The target is an HMG box domain-containing protein from Ascovirus.

Target sequence: MIAKSNSNNTMTALDGVHQINSLVTSVFSDSEHINEWLSLSKQRALNMILKRTMRIKNRRKRPIQPTAYNLFYKDQVPVLTKEFPNISCRDIMKEAARRWNYHKQYNPKYLLDNYNYRTERTSDK

Starting minibinder sequence: MDEFLYEIAEELSGRMPPEYMEEVAEILDKLDPKGEEIVMLAAATFAQFSLDALKEFIEKLKKEV

Structure prediction before any mutation:
């Protein structure tokens, strides 16, 4: 019995679509969202995202307009990597979210001054 | 450091709020490397469609891991 493909670790868009649909169908089997997920438009978008993502290695893409958190996250990546040289991607995701929420609660002026982010806490109730 | 996951996480930070980022990362802690790639790609796809669907996906996935 022979492996299906010689594509090394470069997953084709079709192989990736199958793996992701298997996961989503398993998780969403009793959700009203499953029919929308399986629709032609959503499946086409999934395929486009996978093709783009698999080509991301060598190509800089233009982002959509960045959010304040996006800019904060991008700043935190080098900070956290310098502090913790072997930090994993998932630990960066956690720590950046924790630092953002800390600033929202205890130092919202920092987020306003550096990222133009206004907290929605008005005391006028 | 896996450049692929890094690039997806940066893209997600512009498409979903930080609490979703944190919840996804907590799920990734419980997965092997192949599962991490699959979950991150699914999250990126949902983040382009619907944050409500993404939140339901995250909540259901937490129960499976």
């Amino acid at each position: 019995m022979i492996a299906k493909s010689n594509s090394n670790n470069t997953m084709t868009a079709l192989d990736g679509v199958h793996q992701i649909n298997s996961l989503v169908t398993s998780v969403f089997s009793d959700s009203e969202h499953i029919n929308e997920w399986l629709s032609l438009s959503k499946q086409r978008a999934l395929n486009m995202i996978l093709k783009r993502t698999m080509r991301i290695k060598n190509r800089r893409k233009r982002p959509i307009q960045p959010t304040a958190y996006n800019l904060f996250y991008k700043d935190q990546v080098p900070v956290l990597t310098k502090e913790f040289p072997n930090i994993s991607c998932r630990d960066i995701m956690k720590e950046a979210a924790r630092r953002w929420n800390y600033h929202k609660q205890y130092n919202p002026k920092y987020l306003l001054d550096n990222y133009n982010y206004r907290t929605e806490r008005t005391s006028d109730k | 450091m896996d450049e692929f996951l890094y690039e997806i996480a940066e893209e997600l930070s512009g498409r979903m709020p930080p609490e979703y980022m944190e919840e996804v990362a907590e799920i990734l802690d419980k997965l092997d490397p192949k599962g991490e790639e699959i979950v991150m790609l699914a999250a990126a796809t949902f983040a382009q469609f619907s944050l409500d669907a993404l939140k339901e996906f995250i909540e259901k996935l937490k129960k499976e891991v």

All structures and binding outcomes described here are predicted by computation, and none has been measured.

## Variant 1: P18Y, A53F

Together, P18Y and A53F come out far behind the starting design in the prediction, so it remains the running best. Binder Pro18 originally rests against target Tyr69, Ala97 and Trp100, and binder Ala53 against target His33. The variant cannot be placed reliably on the target. A new ring may crowd its site, but neither change is tested alone.

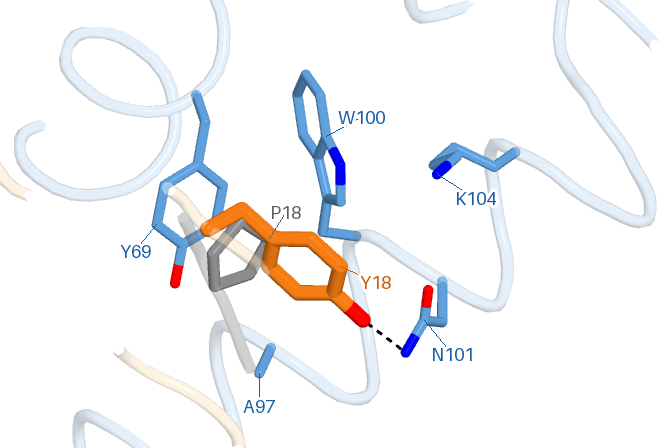
P18Y near target Tyr69, Ala97 and Trp100, with the old side chain gray, the new one orange and target residues blue. Throughout, dashed lines are the polar contacts of just the one model drawn; only those that persist from model to model count as bonds in the text.

## Variant 2: E11R, Q48N

Predicted binding is about unchanged with E11R and Q48N, and neither is kept. Binder Arg11 loses the salt bridge that glutamate makes with target Arg52, while binder Asn48 still touches target Ile49. That salt bridge appears dispensable.

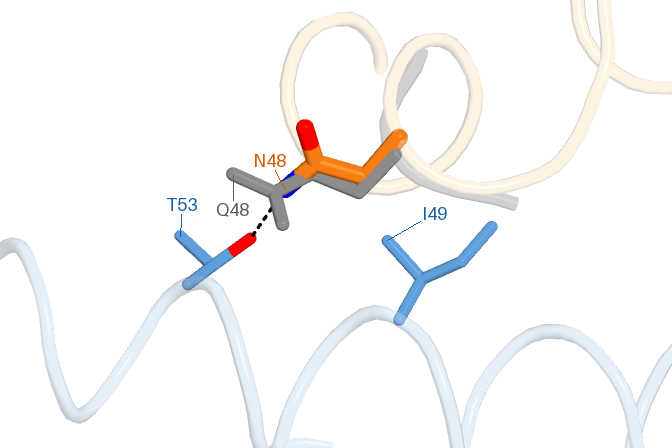
Q48N beside target Ile49 and Thr53, with the old binder laid onto the new pose.

## Variant 3: E56K

E56K is strongly disfavored by the calculation and is dropped. In helix 4, binder Glu56 lies against target Phe28 and hydrogen-bonds to Ser31 and His33. With lysine, no dependable binding arrangement emerges, possibly because its side chain cannot accept hydrogen bonds as a carboxylate does.

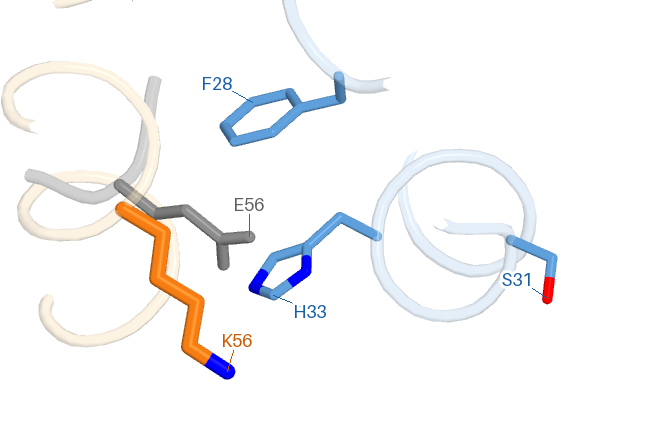
E56K with target Phe28, Ser31 and His33.

## Variant 4: A25V, K60R

A25V with K60R reduces predicted binding, so the starting design stays. Binder Ala25 sits against target Arg90, Met93 and Lys94, while binder Lys60 touches target Val27 and Phe28 and pairs with Asp30. Both replacements add bulk, but the variant's placement is too uncertain to show whether either fits poorly.

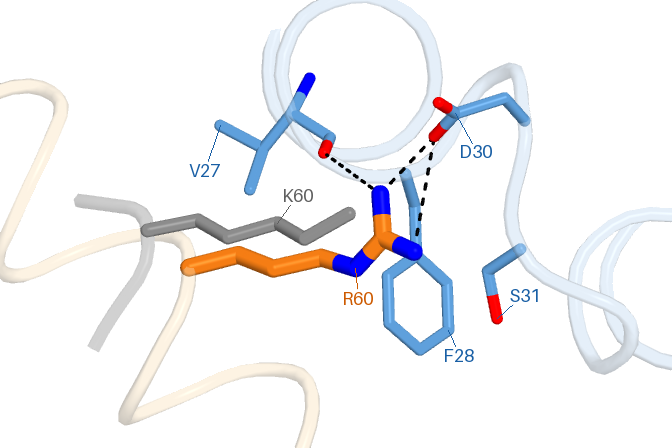
K60R near target Val27, Phe28 and Asp30.

## Variant 5: S13H

S13H falls far behind in the prediction and is set aside. Binder Ser13, in helix 1, tucks against target Tyr69 and Tyr73 and hydrogen-bonds to Asn70. The histidine variant yields no trustworthy complex, suggesting that this space suits a small polar side chain.

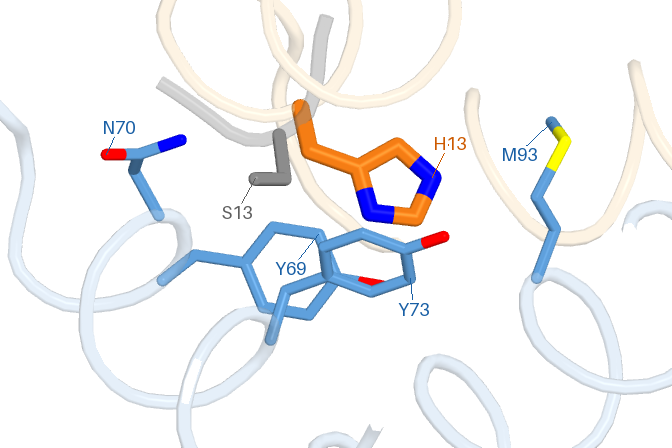
S13H among target Tyr69, Asn70, Tyr73 and Met93.

## Variant 6: A44H, F49Y

The calculation favors A44H with F49Y, and this variant becomes the running best. In helix 3, binder His44 only grazes target Ile49, as alanine does, and also brushes Arg52. Binder Tyr49 keeps the contact with target Lys42 but trades Trp37 for Ala45. Elsewhere, binder Tyr6 gains contact with target Ser88 and a hydrogen bond to the Cys89 backbone. The gain cannot be assigned to either change alone.

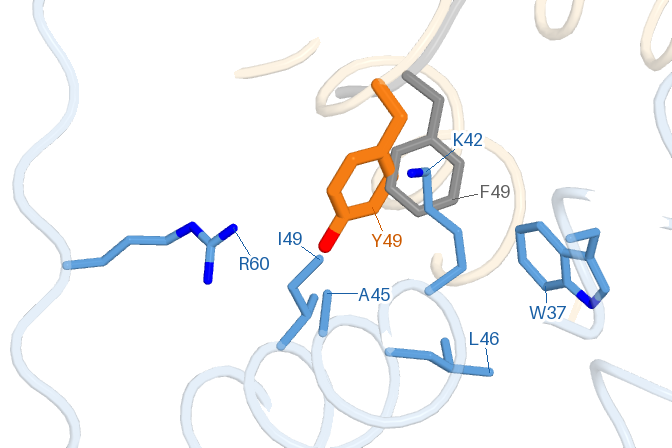
F49Y beside target Trp37, Lys42 and Ala45.

## Variant 7: E7Y, A25G, F46I, Y49F

With E7Y, A25G, F46I and the reversal Y49F, predicted binding is improved. All four carry forward, along with binder His44.

Binder Tyr7 lies against target Arg59, where glutamate has no steady contact, and aromatic rings often pair well with arginine. Binder Phe49 regains target Trp37, and binder Ile46 preserves the contacts with target Val24, Phe28 and Trp37. Binder Gly25 only skims the surface that alanine touches, while nearby binder Glu22 now meets target Lys94. The individual contributions remain unresolved.

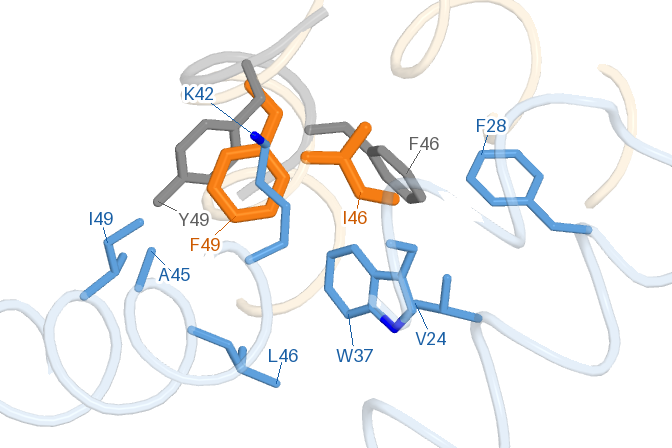
Y49F and F46I with target Val24, Phe28, Trp37, Lys42 and Ala45.

## Variant 8: L61K

L61K sharply reduces predicted binding and is not kept. Binder Leu61, in helix 4, makes only glancing contact with target Leu23 and Val27, and the lysine variant has no reliable placement. Such light contacts hardly explain the loss, though a charge in these nonpolar surroundings may be costly.

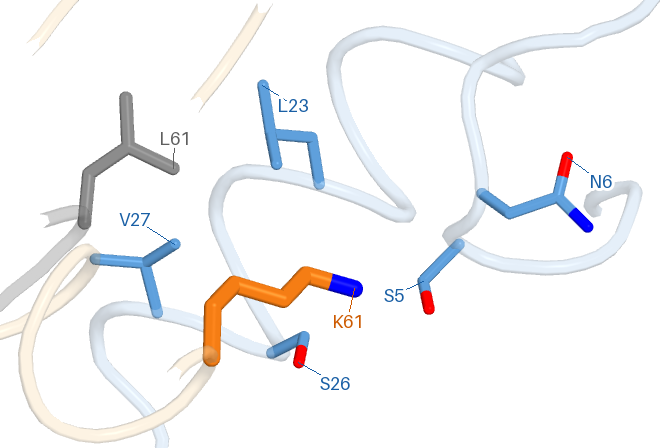
L61K near target Leu23, Ser26 and Val27, with the variant laid onto the earlier design's pose.

## Variant 9: A53M

A53M comes out ahead in the prediction and joins the running best. Binder Ala53 touches only target His33, whereas methionine also reaches target Phe28 and Glu36. Its flexible, nonpolar chain plausibly fills space that alanine leaves open. The gain comes despite looser packing of binder Phe4 on target Thr53 and of binder Ile46 on target Phe28.

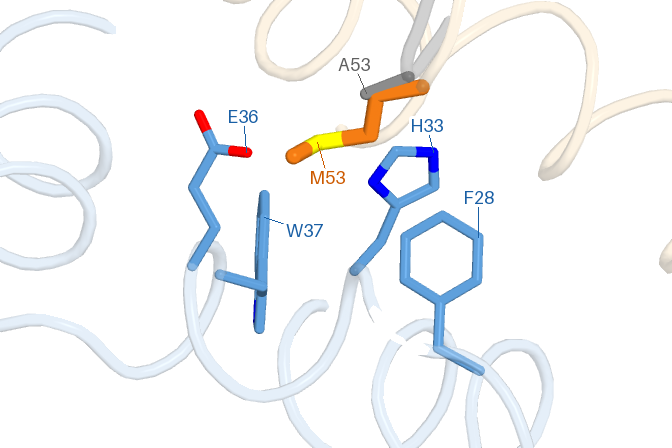
A53M with target Phe28, His33, Glu36 and Trp37.

## Variant 10: A9L

The calculation strongly disfavors A9L, so alanine stays. Binder Ala9 fits against target Tyr73 and Met93, while leucine keeps Met93 and exchanges Tyr73 for Cys89. One helical turn away, binder Tyr6 loses target Ile92 and its hydrogen bond to the Ile87 backbone. The larger side chain seems to unseat helix 1.

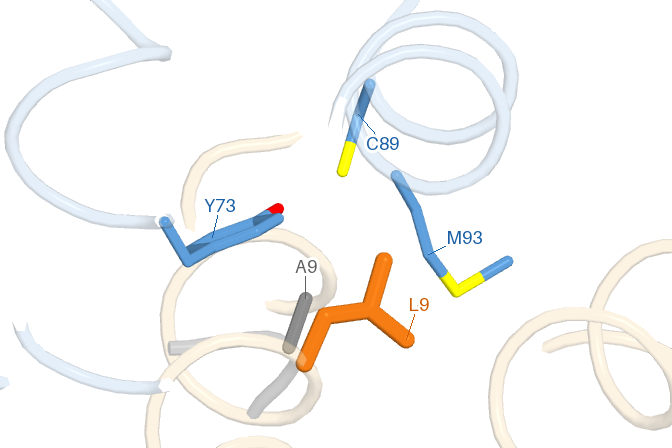
A9L among target Tyr73, Cys89 and Met93.

## Variant 11: T45V

Predicted binding is greatly reduced by T45V, which is discarded. Binder Thr45, in helix 3, contacts target Trp37 and Leu46. The similarly sized valine keeps both and adds Ile49, so local packing does not explain the result. Removing the hydroxyl may act indirectly, since binder Tyr6, Ile8 and Glu10 all lose interactions along helix 1.

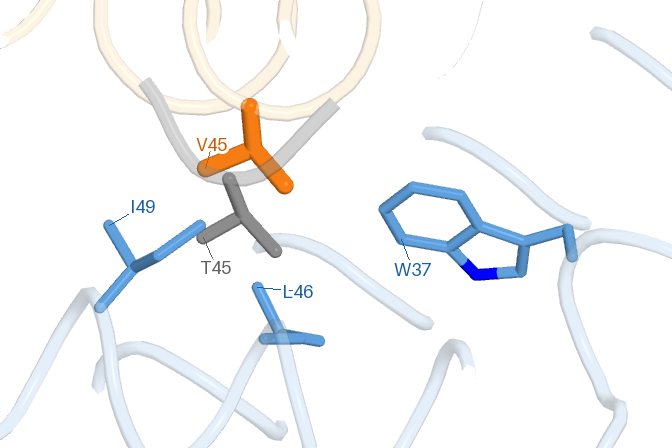
T45V beside target Trp37, Leu46 and Ile49.

## Variant 12: E56W

E56W comes out behind the running best in the prediction and is dropped. Binder Trp56 covers target Phe28, Ser31 and His33 but lacks glutamate's hydrogen bonds to the latter two. Taken with E56K, this suggests that the site prefers a hydrogen-bond acceptor, for which packing is an incomplete substitute.

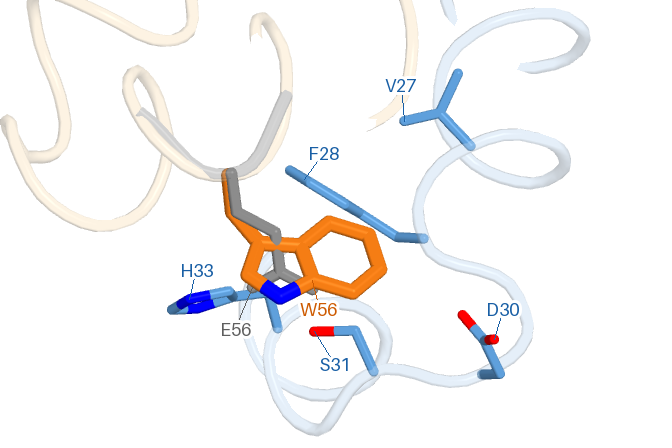
E56W near target Phe28, Ser31 and His33.

## Variant 13: E36S

E36S is heavily disfavored by the calculation, leaving the running best in place. Binder Glu36, in helix 3, forms a salt bridge with target Arg90, which serine replaces with a hydrogen bond. Binder Tyr6 also loses its hold on target Ile87, Cys89 and Ile92. The charge pair may steady this whole region.

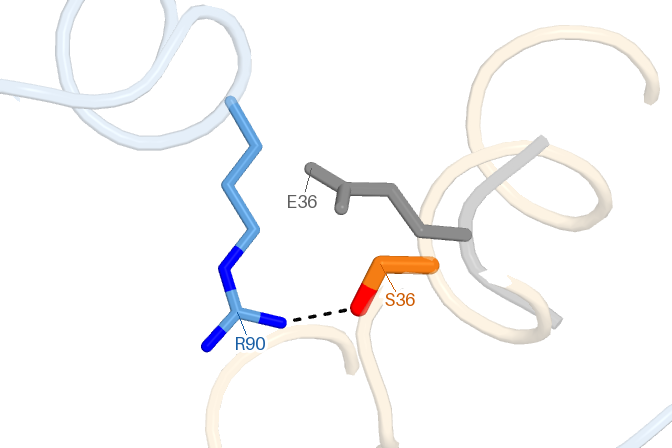
E36S with target Arg90.

## Variant 14: E10W, E19Q, M21Y, D29W

Combining E10W, E19Q, M21Y and D29W greatly reduces predicted binding, and none is retained. In the running best, binder Glu10 forms a salt bridge with target Lys74, as binder Asp29 does with target Arg90 and Lys94. Binder Met21 nestles against target Tyr69, Tyr73 and Met93, while binder Glu19 is peripheral. The variant's position on the target is uncertain. Lost charge pairs and added bulk are both plausible causes.

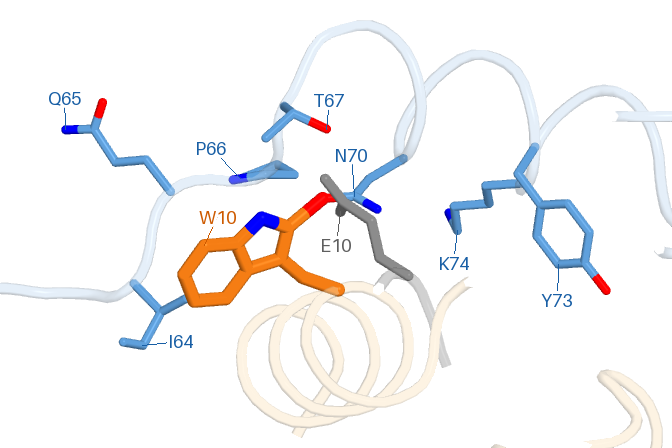
E10W near target Asn70, Tyr73 and Lys74.

## Variant 15: F4M

F4M improves predicted binding and is carried into the running best. Binder Phe4, early in helix 1, only brushes target Thr53 and Arg59. Methionine settles against both and adds target Met54, probably because a flexible chain follows this surface better than a rigid ring.

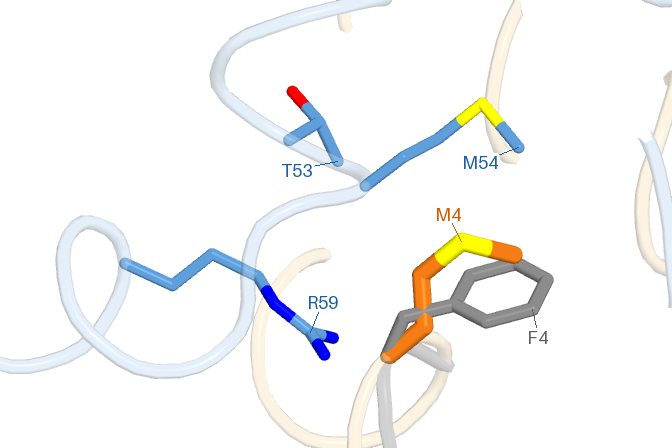
F4M with target Thr53, Met54 and Arg59.

## Variant 16: E3D, E10F, E36L, F49Q

The set of E3D, E10F, E36L and F49Q lands far behind in the prediction and is rejected. Binder Asp3 gains a salt bridge to target Arg59. However, binder Phe10 and Leu36 merely touch target Lys74 and Arg90, respectively, where the glutamates form salt bridges. Binder Gln49 also loses the contact with target Trp37. These losses may together outweigh the new charge pair.

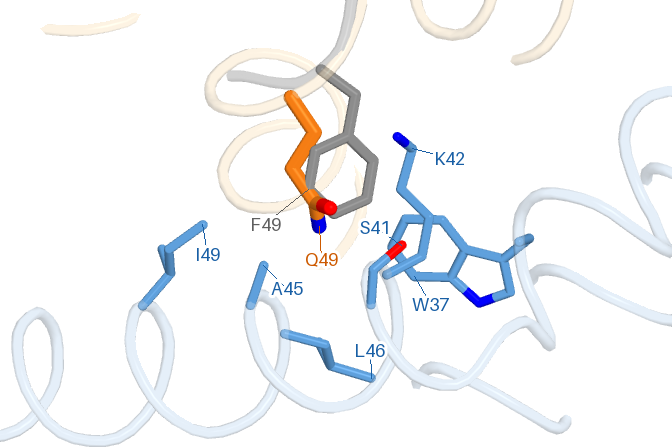
F49Q beside target Trp37, Lys42, Ala45 and Ile49.

## Variant 17: Y6I, G14H

Y6I with G14H is disfavored by the calculation, and neither carries forward. Binder His14 reaches further than glycine, contacting target Ile64, Pro66 and Asn70 and hydrogen-bonding to the Gln65 backbone. Binder Ile6, though, scarcely reaches target Cys89 and loses both Ile92 and tyrosine's hydrogen bond to the Ile87 backbone. Losing tyrosine may cost more than histidine adds, but neither effect is isolated.

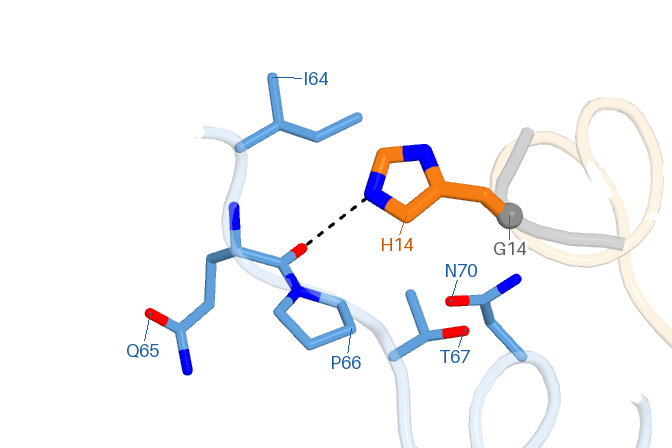
G14H with target Ile64, Gln65, Pro66 and Asn70.

## Variant 18: S13Q, I38V

Predicted binding drops steeply with S13Q and I38V, so both are discarded. Binder Gln13 hydrogen-bonds to target Tyr69 instead of Asn70, and neighboring binder Tyr6 and Met21 lose interactions. The shorter binder Val38 retains target Gln19, Ile20 and Leu23 but gives up Met11. Crowding at binder position 13 would agree with S13H, although I38V may also contribute.

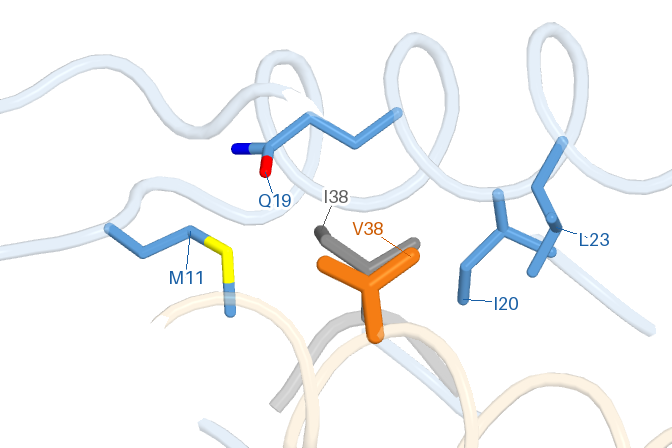
I38V among target Met11, Gln19, Ile20 and Leu23.

## Variant 19: E26D

E26D comes out about level with the running best in the prediction and is not adopted. Binder Glu26, in helix 2, touches target Lys94 and forms a salt bridge with Arg98. The shorter aspartate pairs with Lys94 instead, so one charge pair apparently substitutes for the other.

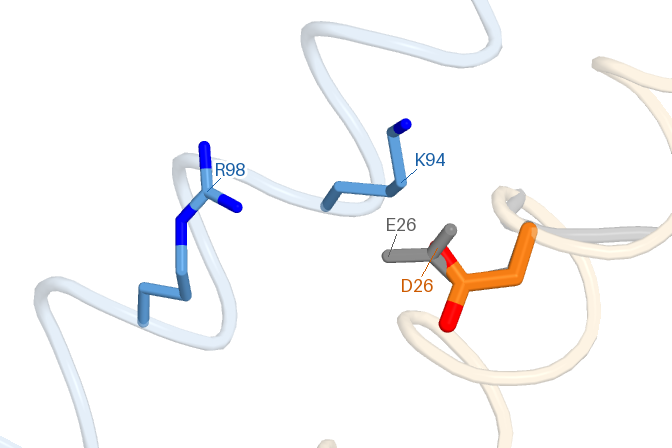
E26D beside target Lys94 and Arg98.

## The best design overall

Variant 15 ranks best, far ahead of the start in predicted binding and with a confidently modelled interface. It carries F4M, E7Y, A25G, A44H, F46I and A53M.

Final sequence: MDEMLYYIAEELSGRMPPEYMEEVGEILDKLDPKGEEIVMLAAHTIAQFSLDMLKEFIEKLKKEV

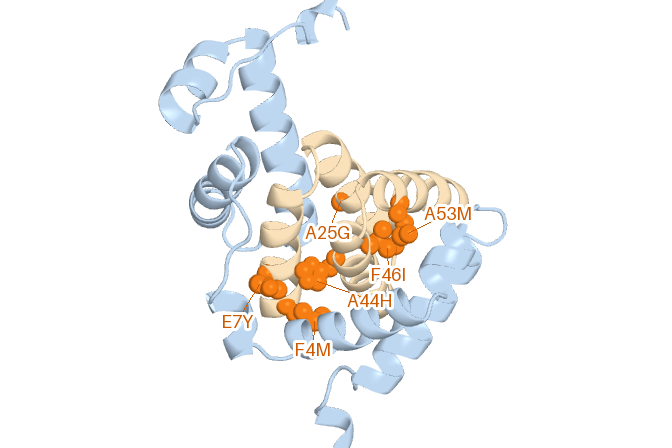
The whole final complex, with the target pale blue, the binder pale orange and side chains that differ from the start as orange spheres.

## What the predictions favor

The predictions favor nonpolar side chains along the target's hydrophobic surface. Binder Ile38, Leu41, Ile46, Phe49 and Phe57 together cover target Ile20, Leu23, Val24, Phe28 and Trp37. Flexible methionines at binder positions 4 and 53 extend the packing, and each improves predicted binding on its own.

Acidic residues are favored opposite the target's basic ones, most clearly binder Glu36 against target Arg90. Binder Glu10 and Asp29 play similar roles, though their evidence comes from combined changes. Binder position 26 tolerates either acid.

Hydrogen bonds also appear to matter, linking binder Glu56 to target Ser31 and His33, binder Ser13 to target Asn70, and binder Tyr6 to the target Ile87 backbone. Beside target Tyr73, small side chains are favored at binder positions 9 and 13.

On the binder, the calculations argue against enlarging Ala9 or Ser13, removing the carboxylate of Glu36 or Glu56, exchanging Thr45 for valine, or putting lysine in place of Leu61.